Engineer: The target is an ASCH domain-containing protein from metagenomes: MRIIGFSKKWEKFNNVEFTTFRFPRKDRDWSADEEVQVVLKPRSKEREPLGVARIIHKETLAIRDISKYEAVLDGFANCLDMWLWLGKPKQDKLINKLTLRWLF

The starting binder is a nanobody: QVQLVETGGGLVQAGGSLRLSCAASGSTISTYLMGWFRQAPGKEREFVATIDPYSGSTYYADSVKGRFTISRDNGKNMVYLQMHSLKPEDTAIYYCAAKNFNRATPTGGIIYWGQGTQVTVSS

This is the structural model for those sequences.
């Protein structure tokens, strides 16, 4: 079971389902129906297991196609804040929108 | 707010069976995500099983699938872990866990832990 890490406790974690945006991985990308361990700060002494989730949906889209609604649901005030958080990616770069559902 | 007490641990031979119980108090468990975790010496705590409070669907770690069964009795405020075909690798402290999963709670995502019960599987 792979670990999906977060750098902070997001308010979206209180929802039964929540999203995260992740660039495709070259070695082994995230897959729909995969179960993952959700961990806060997994590479630090402050690491905290938050629970177990299933990736119930994966959508690949260009950065330019992320809506304001999607950015807000993901926990950002707007698309600009999300873009800065993601490291200012080019507008045609592809990213995965993962929808997770808590199993625990 | 919820207190969890595990019982039913002990020493068992490989291939044996054991049933763990988790008694909850302080709140009803009917709206909680309930689960079992375990921690072997020198290892991190690992997920074992969970049961969804709404659908009743169960999920298991790959290492225990087909051997372990989680169940709940909301009337008795109890959660169980039935273990069959036990292996030495199952030796660990087993913890009952509850997660209050609610958008309105400022403490959302908090995990309540029991004290744990030791399971030792001898060869």
């Amino acid at each position: 079971m792979r670990i999906i890490g977060f750098s902070k406790k997001w308010e979206k974690f209180n929802n039964v389902e929540f999203t995260t945006f992740r660039f495709p991985r070259k070695d082994r990308d995230w897959s729909a129906d995969e179960e993952v361990q959700v961990v806060l700060k997994p590479r630090s002494k402050e690491r905290e297991p938050l629970g177990v989730a299933r990736i119930i949906h994966k959508e690949t889209l260009a950065i330019r196609d992320i809506s304001k609604y999607e950015a807000v649901l993901d926990g950002f005030a707007n698309c600009l804040d999300m873009w800065l958080w993601l490291g200012k990616p080019k507008q045609d770069k592809l990213i995965n929108k993962l929808t997770l559902r808590w199993l625990f | 707010q919820v207190q969890l007490v595990e019982t039913g641990g002990g020493l068992v031979q490989a291939g044996g069976s054991l049933r763990l119980s988790c008694a909850a108090s302080g709140s009803t468990i009917s709206t909680y995500l309930m689960g079992w975790f375990r921690q072997a010496p020198g290892k991190e705590r690992e997920f074992v099983a969970t049961i969804d409070p709404y659908s009743g669907s169960t999920y298991y770690a790959d290492s225990v699938k087909g051997r372990f069964t989680i169940s709940r009795d909301n009337g008795k405020n109890m959660v169980y872990l039935q273990m069959h075909s036990l292996k030495p690798e199952d030796t660990a402290i087993y913890y009952c866990a509850a997660k209050n999963f609610n958008r309105a709670t400022p403490t959302g995502g908090i995990i309540y832990w029991g004290q744990g019960t030791q399971v030792t599987v001898s060869s």

Where is the site?

Analyst: It spans target strand residues Glu35, Glu48 to Val52, Arg54 and Pro49's neighbouring C-terminal stretch, Trp102 to Phe104, plus helical Phe13 and Asn14 and loop residues Met1, Lys9, Asn15, Val16 and Arg47. Numbering runs sequentially along each chain, without an antibody scheme. All structures and binding changes here are computed predictions, not measurements.

Engineer: The first candidate combines Leu33Tyr in CDR1 with Phe101Leu and Thr107Asp in CDR3. The starting binder has no reliable placement, so its contacts are unknown. How would binding shift?

Analyst: It would probably strengthen greatly, making this the incumbent, our best design so far. Tyr33 rests on target Phe104 and Leu101 on target Trp102, while Asp107 makes no lasting contact. Covering those aromatic rings plausibly helps, but no single edit can take the credit.

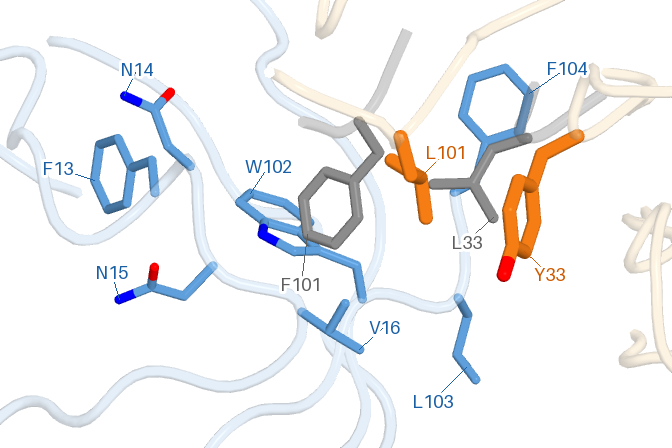
Phe101Leu and Leu33Tyr near target Trp102 and Phe104, with old side chains gray, new ones orange and target residues blue. Each close-up shows one of several predicted models, with close polar atoms joined by dashes; the text goes by what most predictions agree on, which may be fewer bonds.

Engineer: Does Tyr33Phe, changing the ring against target Phe104, enhance binding?

Analyst: No, predicted binding is about the same, and Tyr33 stays. Phe33 touches target Leu103 and Phe104, while binder Arg103 loses its hydrogen bond to target Phe13. The hydroxyl seems dispensable here.

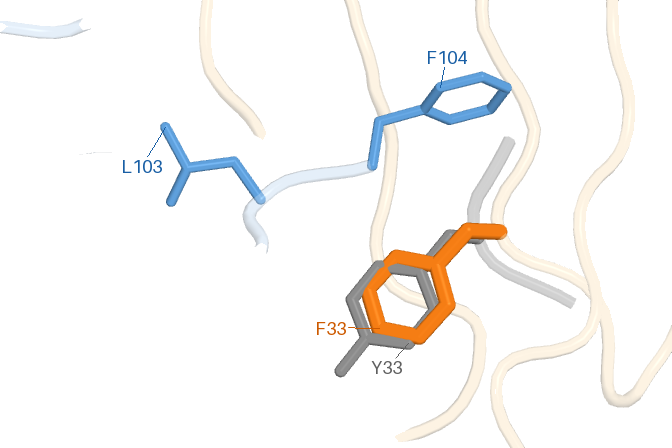
Tyr33Phe beside target Leu103 and Phe104.

Engineer: In CDR3, Arg103 bonds to the target's Phe13 backbone and touches its Asn14. Tell me whether Arg103Pro gains or loses affinity.

Analyst: It gains predicted affinity and joins the incumbent. Pro103 keeps the Asn14 contact without the hydrogen bond. Proline restricts the backbone, which may hold the loop in a useful shape.

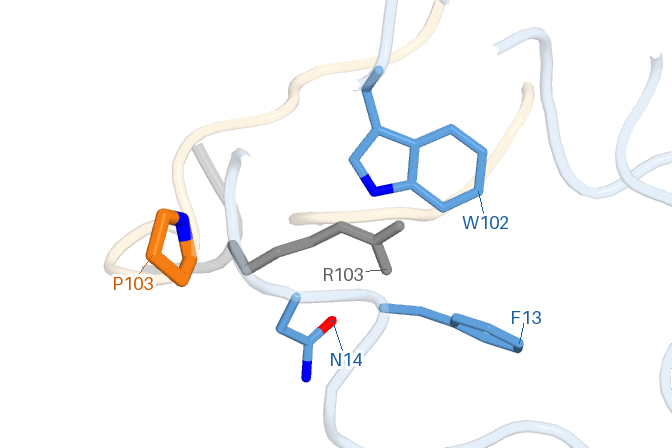
Arg103Pro with target Phe13, Asn14 and Trp102.

Engineer: Gly35 in CDR1 only grazes target Phe104. Does Gly35Leu reduce binding?

Analyst: Yes, predicted binding falls sharply, and the binder has no dependable placement. Leucine probably fills space that the target's ring needs.

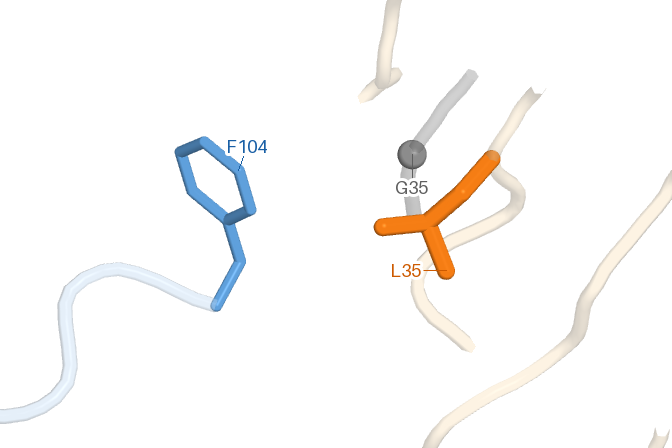
Gly35Leu beside target Phe104.

Engineer: Binder Pro103 lies against target Asn14. Would Pro103Tyr compromise the hold?

Analyst: Yes, the modelled hold weakens, although tyrosine reaches target Asn14, Asn15 and Val16. The wider contact doesn't explain the decline; losing proline's constraint might.

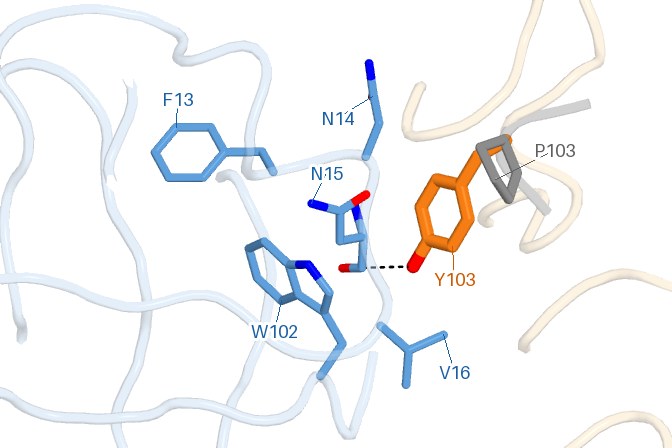
Pro103Tyr with target Asn14, Asn15 and Val16.

Engineer: Gly109 in CDR3 has no consistent target contact. Is Gly109Leu a stronger binder than the incumbent?

Analyst: Yes, it is predicted to be stronger and is carried forward. Leu109 nestles against target Leu50 and Trp102 and makes a backbone hydrogen bond with target Lys9. Binder Tyr33 now reaches Trp102 too, and binder Thr50 touches target Leu103 and bonds to its backbone. The added hydrophobic packing probably helps outweigh contacts lost by binder framework residues Glu44 and Phe47.

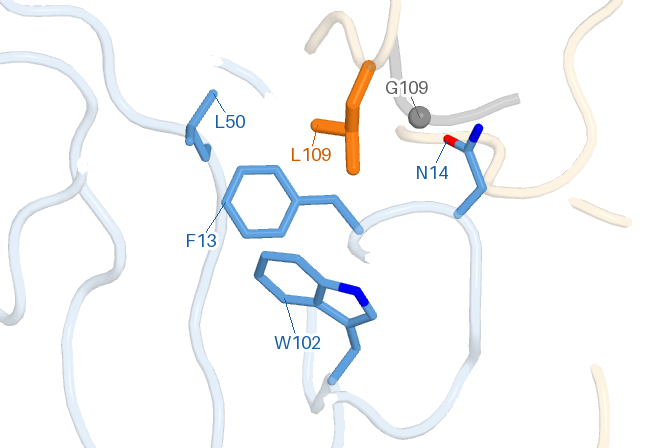
Gly109Leu near target Leu50 and Trp102.

Engineer: How would binding shift with Gly35Ala, where the binder's glycine just brushes target Phe104?

Analyst: It is expected to weaken. Ala35 presses against Phe104, but binder Tyr33 loses target Trp102 and Leu103, and binder Thr50 loses its hydrogen bond. The earlier framework contacts return, suggesting that even a methyl group changes how the binder sits.

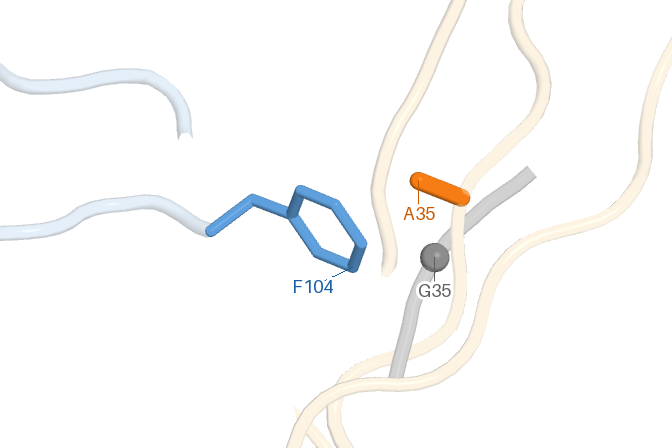
Gly35Ala beside target Phe104.

Engineer: Next come Thr50Phe in CDR2, with Ala97Tyr and Leu109Trp in CDR3. Thr50 contacts target Leu103 and Phe104, Ala97 meets that same Phe104, and Leu109 contacts target Lys9, Leu50 and Trp102. Does this candidate enhance binding?

Analyst: No, predicted binding is greatly reduced, with no trustworthy arrangement of the complex. Three larger rings may overcrowd the area around the target's terminal strand, though their effects can't be separated.

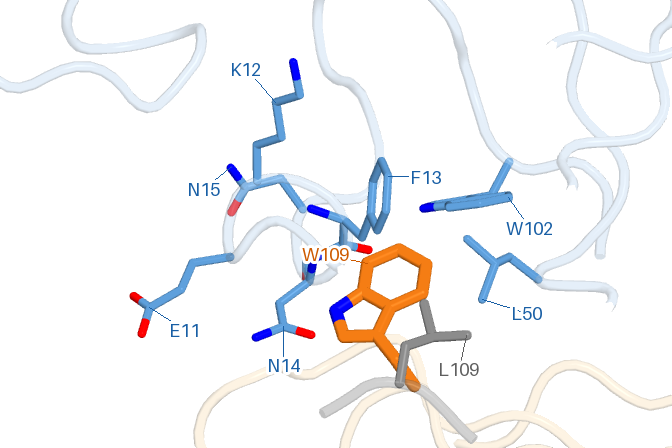
Leu109Trp, overlaid on the earlier design's pose, near target Leu50 and Trp102.

Engineer: Tyr59 in CDR2 lies against target Glu35 and Leu103. Does Tyr59Trp gain or lose affinity?

Analyst: It loses computed affinity. On the target, tryptophan keeps Leu103 but trades Glu35 for Arg54. Binder Leu109 also loses its hydrogen bond and packing, so the larger ring may shift the binder at CDR3's expense.

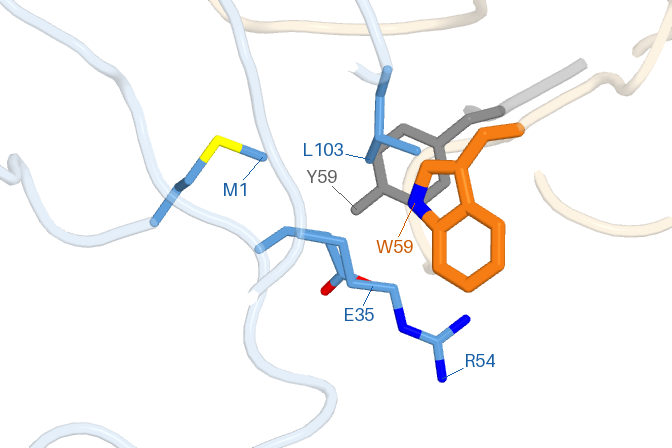
Tyr59Trp with target Glu35, Arg54 and Leu103.

Engineer: Binder Thr50 bonds to the backbone of target Leu103 and fits against that residue and Phe104. Does Thr50Asn reduce binding?

Analyst: Yes, the predicted loss is large. Asn50 keeps the hydrogen bond but loses the packing. Binder Tyr33 and Lys99 also leave target Trp102, and binder Tyr54 leaves target Val16. Threonine's branched shape and methyl group probably suit this hydrophobic spot better than a polar amide.

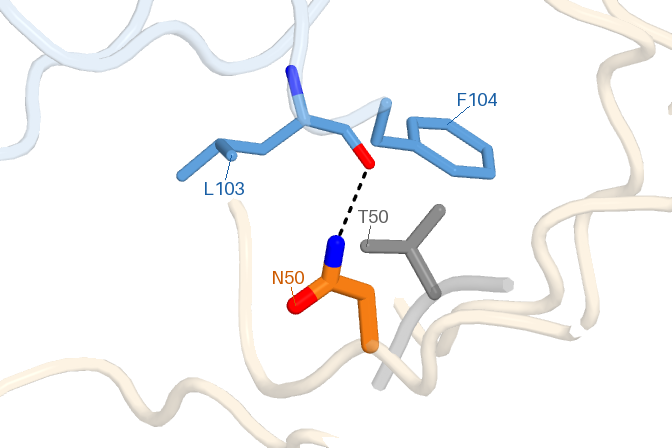
Thr50Asn beside target Leu103 and Phe104.

Engineer: Tyr54 in CDR2 covers target Val16. Would Tyr54Arg compromise the hold?

Analyst: Yes, the hold is expected to loosen. Arg54 hardly reaches Val16, and binder Leu101 loses target Asn14 and Val16. A flexible, charged chain seems a poorer partner for valine than an aromatic face.

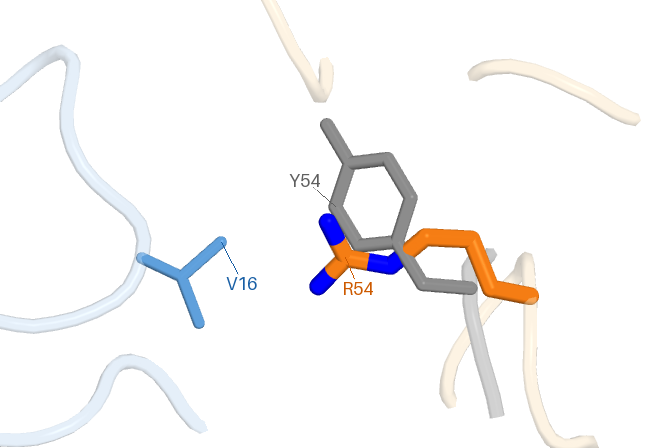
Tyr54Arg beside target Val16.

Engineer: Consider Tyr33Gln, Gly35Pro and Asp52Leu together. Tyr33 spans target Trp102 to Phe104, Gly35 skims Phe104, and Asp52 in CDR2 skims Trp102. Is this stronger than the incumbent?

Analyst: No, it is predicted to be far weaker and cannot be placed with confidence. Losing the ring at 33 or filling the space at 35 could contribute, but neither is isolated here.

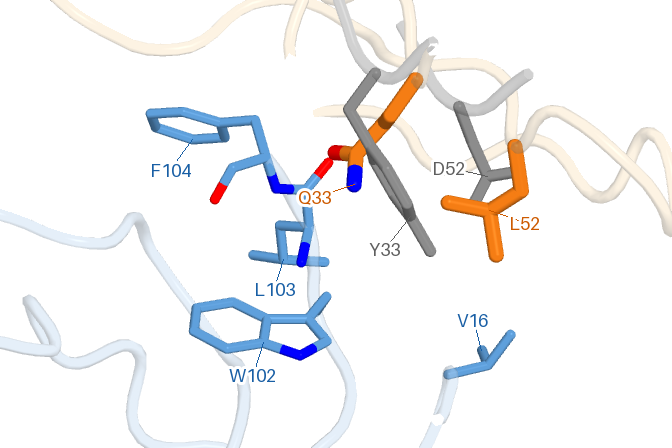
Tyr33Gln and Asp52Leu with target Val16 and Trp102 to Phe104.

Engineer: How would binding shift with Tyr33Trp, Thr50His and Tyr54Arg? The first two original residues sit on the target's terminal strand, and the third on its Val16.

Analyst: Modelled binding weakens greatly, leaving no reliable contacts to read. Tyr54Arg is unfavorable alone, and larger rings at 33 and 50 may add crowding.

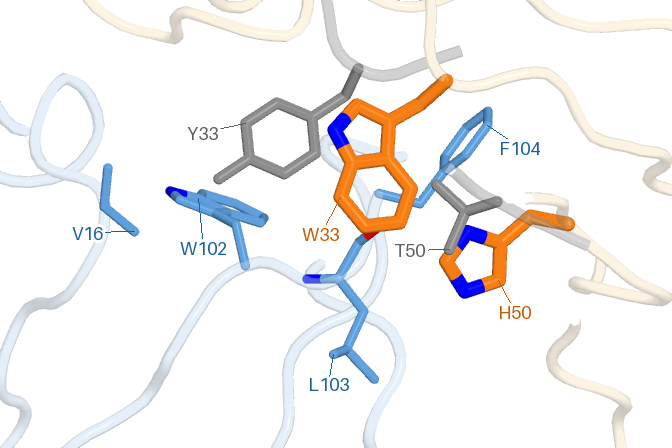
Tyr33Trp and Thr50His with target Val16 and Trp102 to Phe104.

Engineer: Another candidate has Gly35Pro, Thr50His and Leu109Tyr. Gly35 borders target Phe104, Thr50 contacts target Leu103 and Phe104, and Leu109 meets target Lys9, Leu50 and Trp102. Does it enhance binding?

Analyst: No, computed binding drops steeply, and no convincing pose emerges. All three edits add bulk, which may spoil the fit, but their individual shares are unknown.

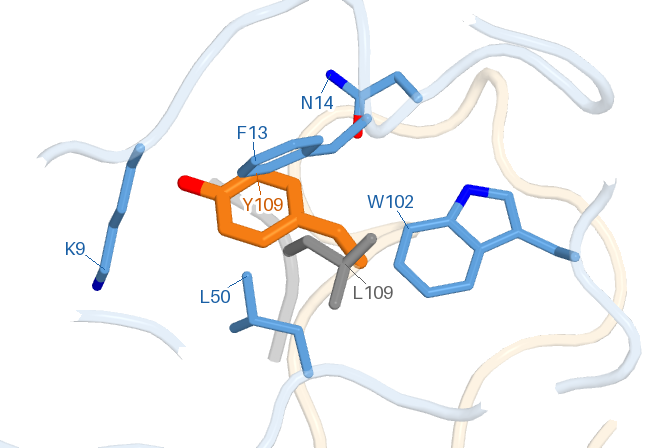
Leu109Tyr near target Lys9, Leu50 and Trp102.

Engineer: Tell me whether Tyr59Arg, replacing the ring against target Glu35 and Leu103, gains or loses affinity.

Analyst: It loses predicted affinity. Arg59 keeps the Leu103 contact and forms a salt bridge with Glu35, but sits near positively charged target Arg54. Binder Tyr33 loses some packing and binder Thr50 its hydrogen bond. Repulsion and altered seating may outweigh the salt bridge.

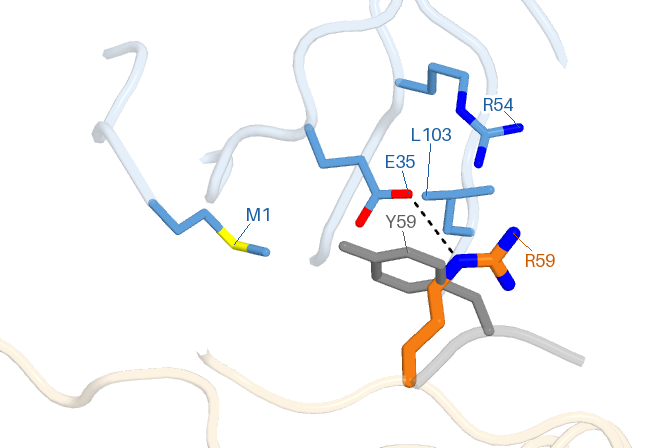
Tyr59Arg with target Glu35, Arg54 and Leu103.

Engineer: Binder Leu101 touches target Asn14, Val16 and Trp102. Does Leu101Gly reduce binding?

Analyst: Yes, it reduces modelled binding. Glycine keeps no stable contact, binder Tyr54 loses target Val16, and binder Lys99 loses target Trp102. Leucine probably bridges these target residues while supporting neighbouring contacts.

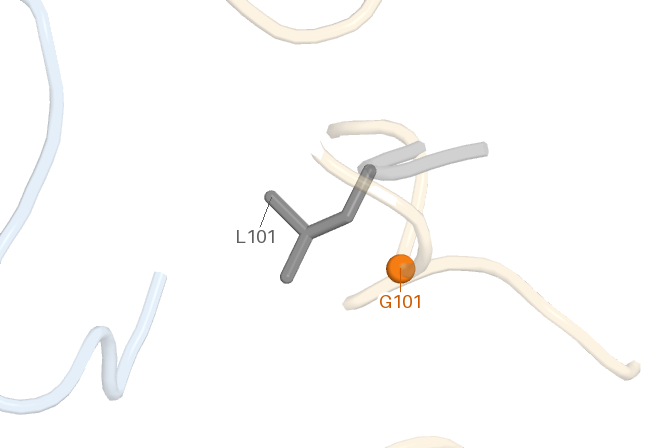
Leu101Gly, with the old binder overlaid on the new pose and no target residue close enough to draw.

Engineer: Gly35 still lightly touches target Phe104. Would Gly35Leu compromise the hold now that the binder carries Leu109?

Analyst: Yes, the predicted hold is far weaker, again without a settled placement. The apparent need for room beside Phe104 persists in this background.

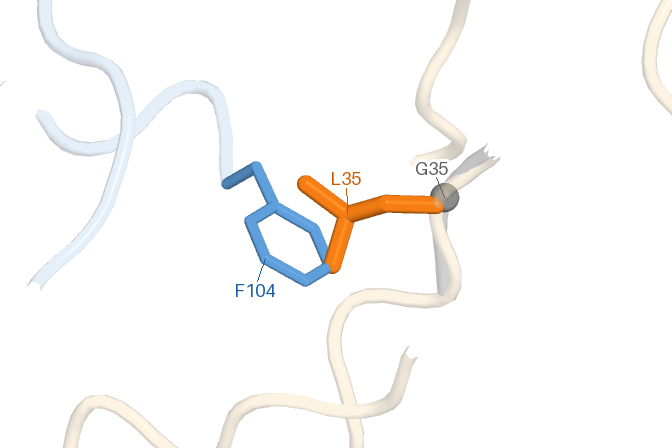
Gly35Leu, overlaid on the earlier design's pose, beside target Phe104.

Engineer: Binder Pro103 now only grazes target Asn14. Is Pro103Leu stronger than the incumbent?

Analyst: No, it is predicted to be weaker. The new leucine contacts target Asn14 and Trp102, but binder Leu101 loses the former, binder Lys99 the latter, and binder Tyr54 loses target Val16. Proline again seems more useful for loop shape than for direct contact.

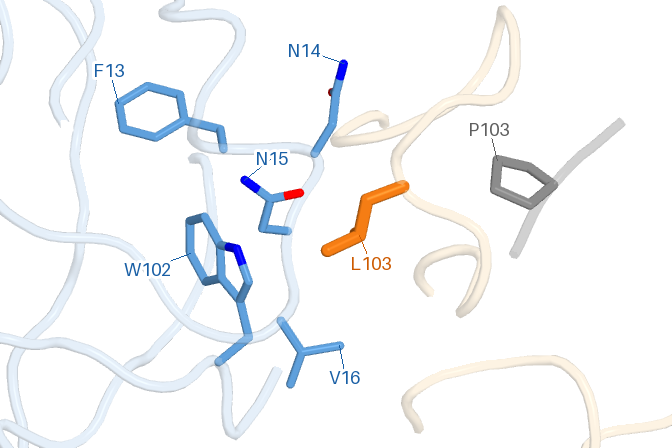
Pro103Leu, with the old binder overlaid on the new pose, near target Asn14 and Trp102.

Engineer: Which design is best overall?

Analyst: The one carrying Leu33Tyr, Phe101Leu, Arg103Pro, Thr107Asp and Gly109Leu. It has a confidently modelled interface and far better predicted binding than the start: QVQLVETGGGLVQAGGSLRLSCAASGSTISTYYMGWFRQAPGKEREFVATIDPYSGSTYYADSVKGRFTISRDNGKNMVYLQMHSLKPEDTAIYYCAAKNLNPATPDGLIIYWGQGTQVTVSS

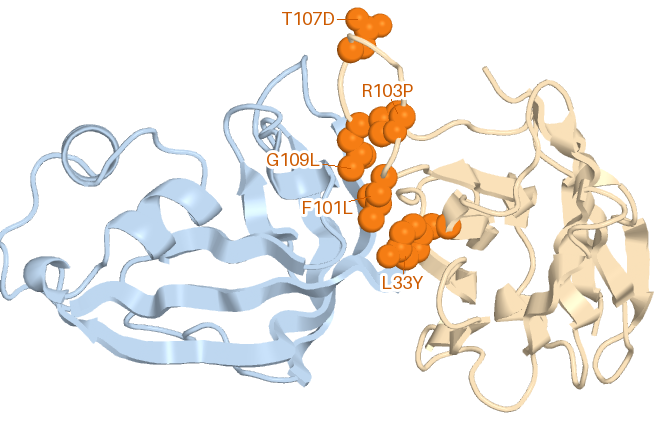
The final complex, with the target pale blue, the binder pale orange and side chains that differ from the start as orange spheres.

Engineer: What does this target want from a binder?

Analyst: The predictions favor close hydrophobic packing around target Trp102, Leu103 and Phe104. On the binder, that means an aromatic ring at 33, threonine at 50 for both packing and a hydrogen bond, and leucines at 101 and 109. They also favor tyrosines at 54 and 59, glycine at 35 and proline at 103, the last two probably for clearance and loop shape.

Binder Lys99 bonds to the backbones of target Leu50 and Phe104, and binder Phe37, Ala97 and Ile111 help surround Phe104. Binder Phe47 covers target Val52, and binder Glu44 forms a salt bridge with target Arg47. None of these binder positions is edited alone, so their preferences remain open.

The predictions argue against adding a side chain at 35, asparagine at 50, arginine at 54 or 59, tryptophan at 59, glycine at 101, or enlarging several central residues at once. A new contact or salt bridge can be a poor trade when it costs the existing fit along the target's terminal strand.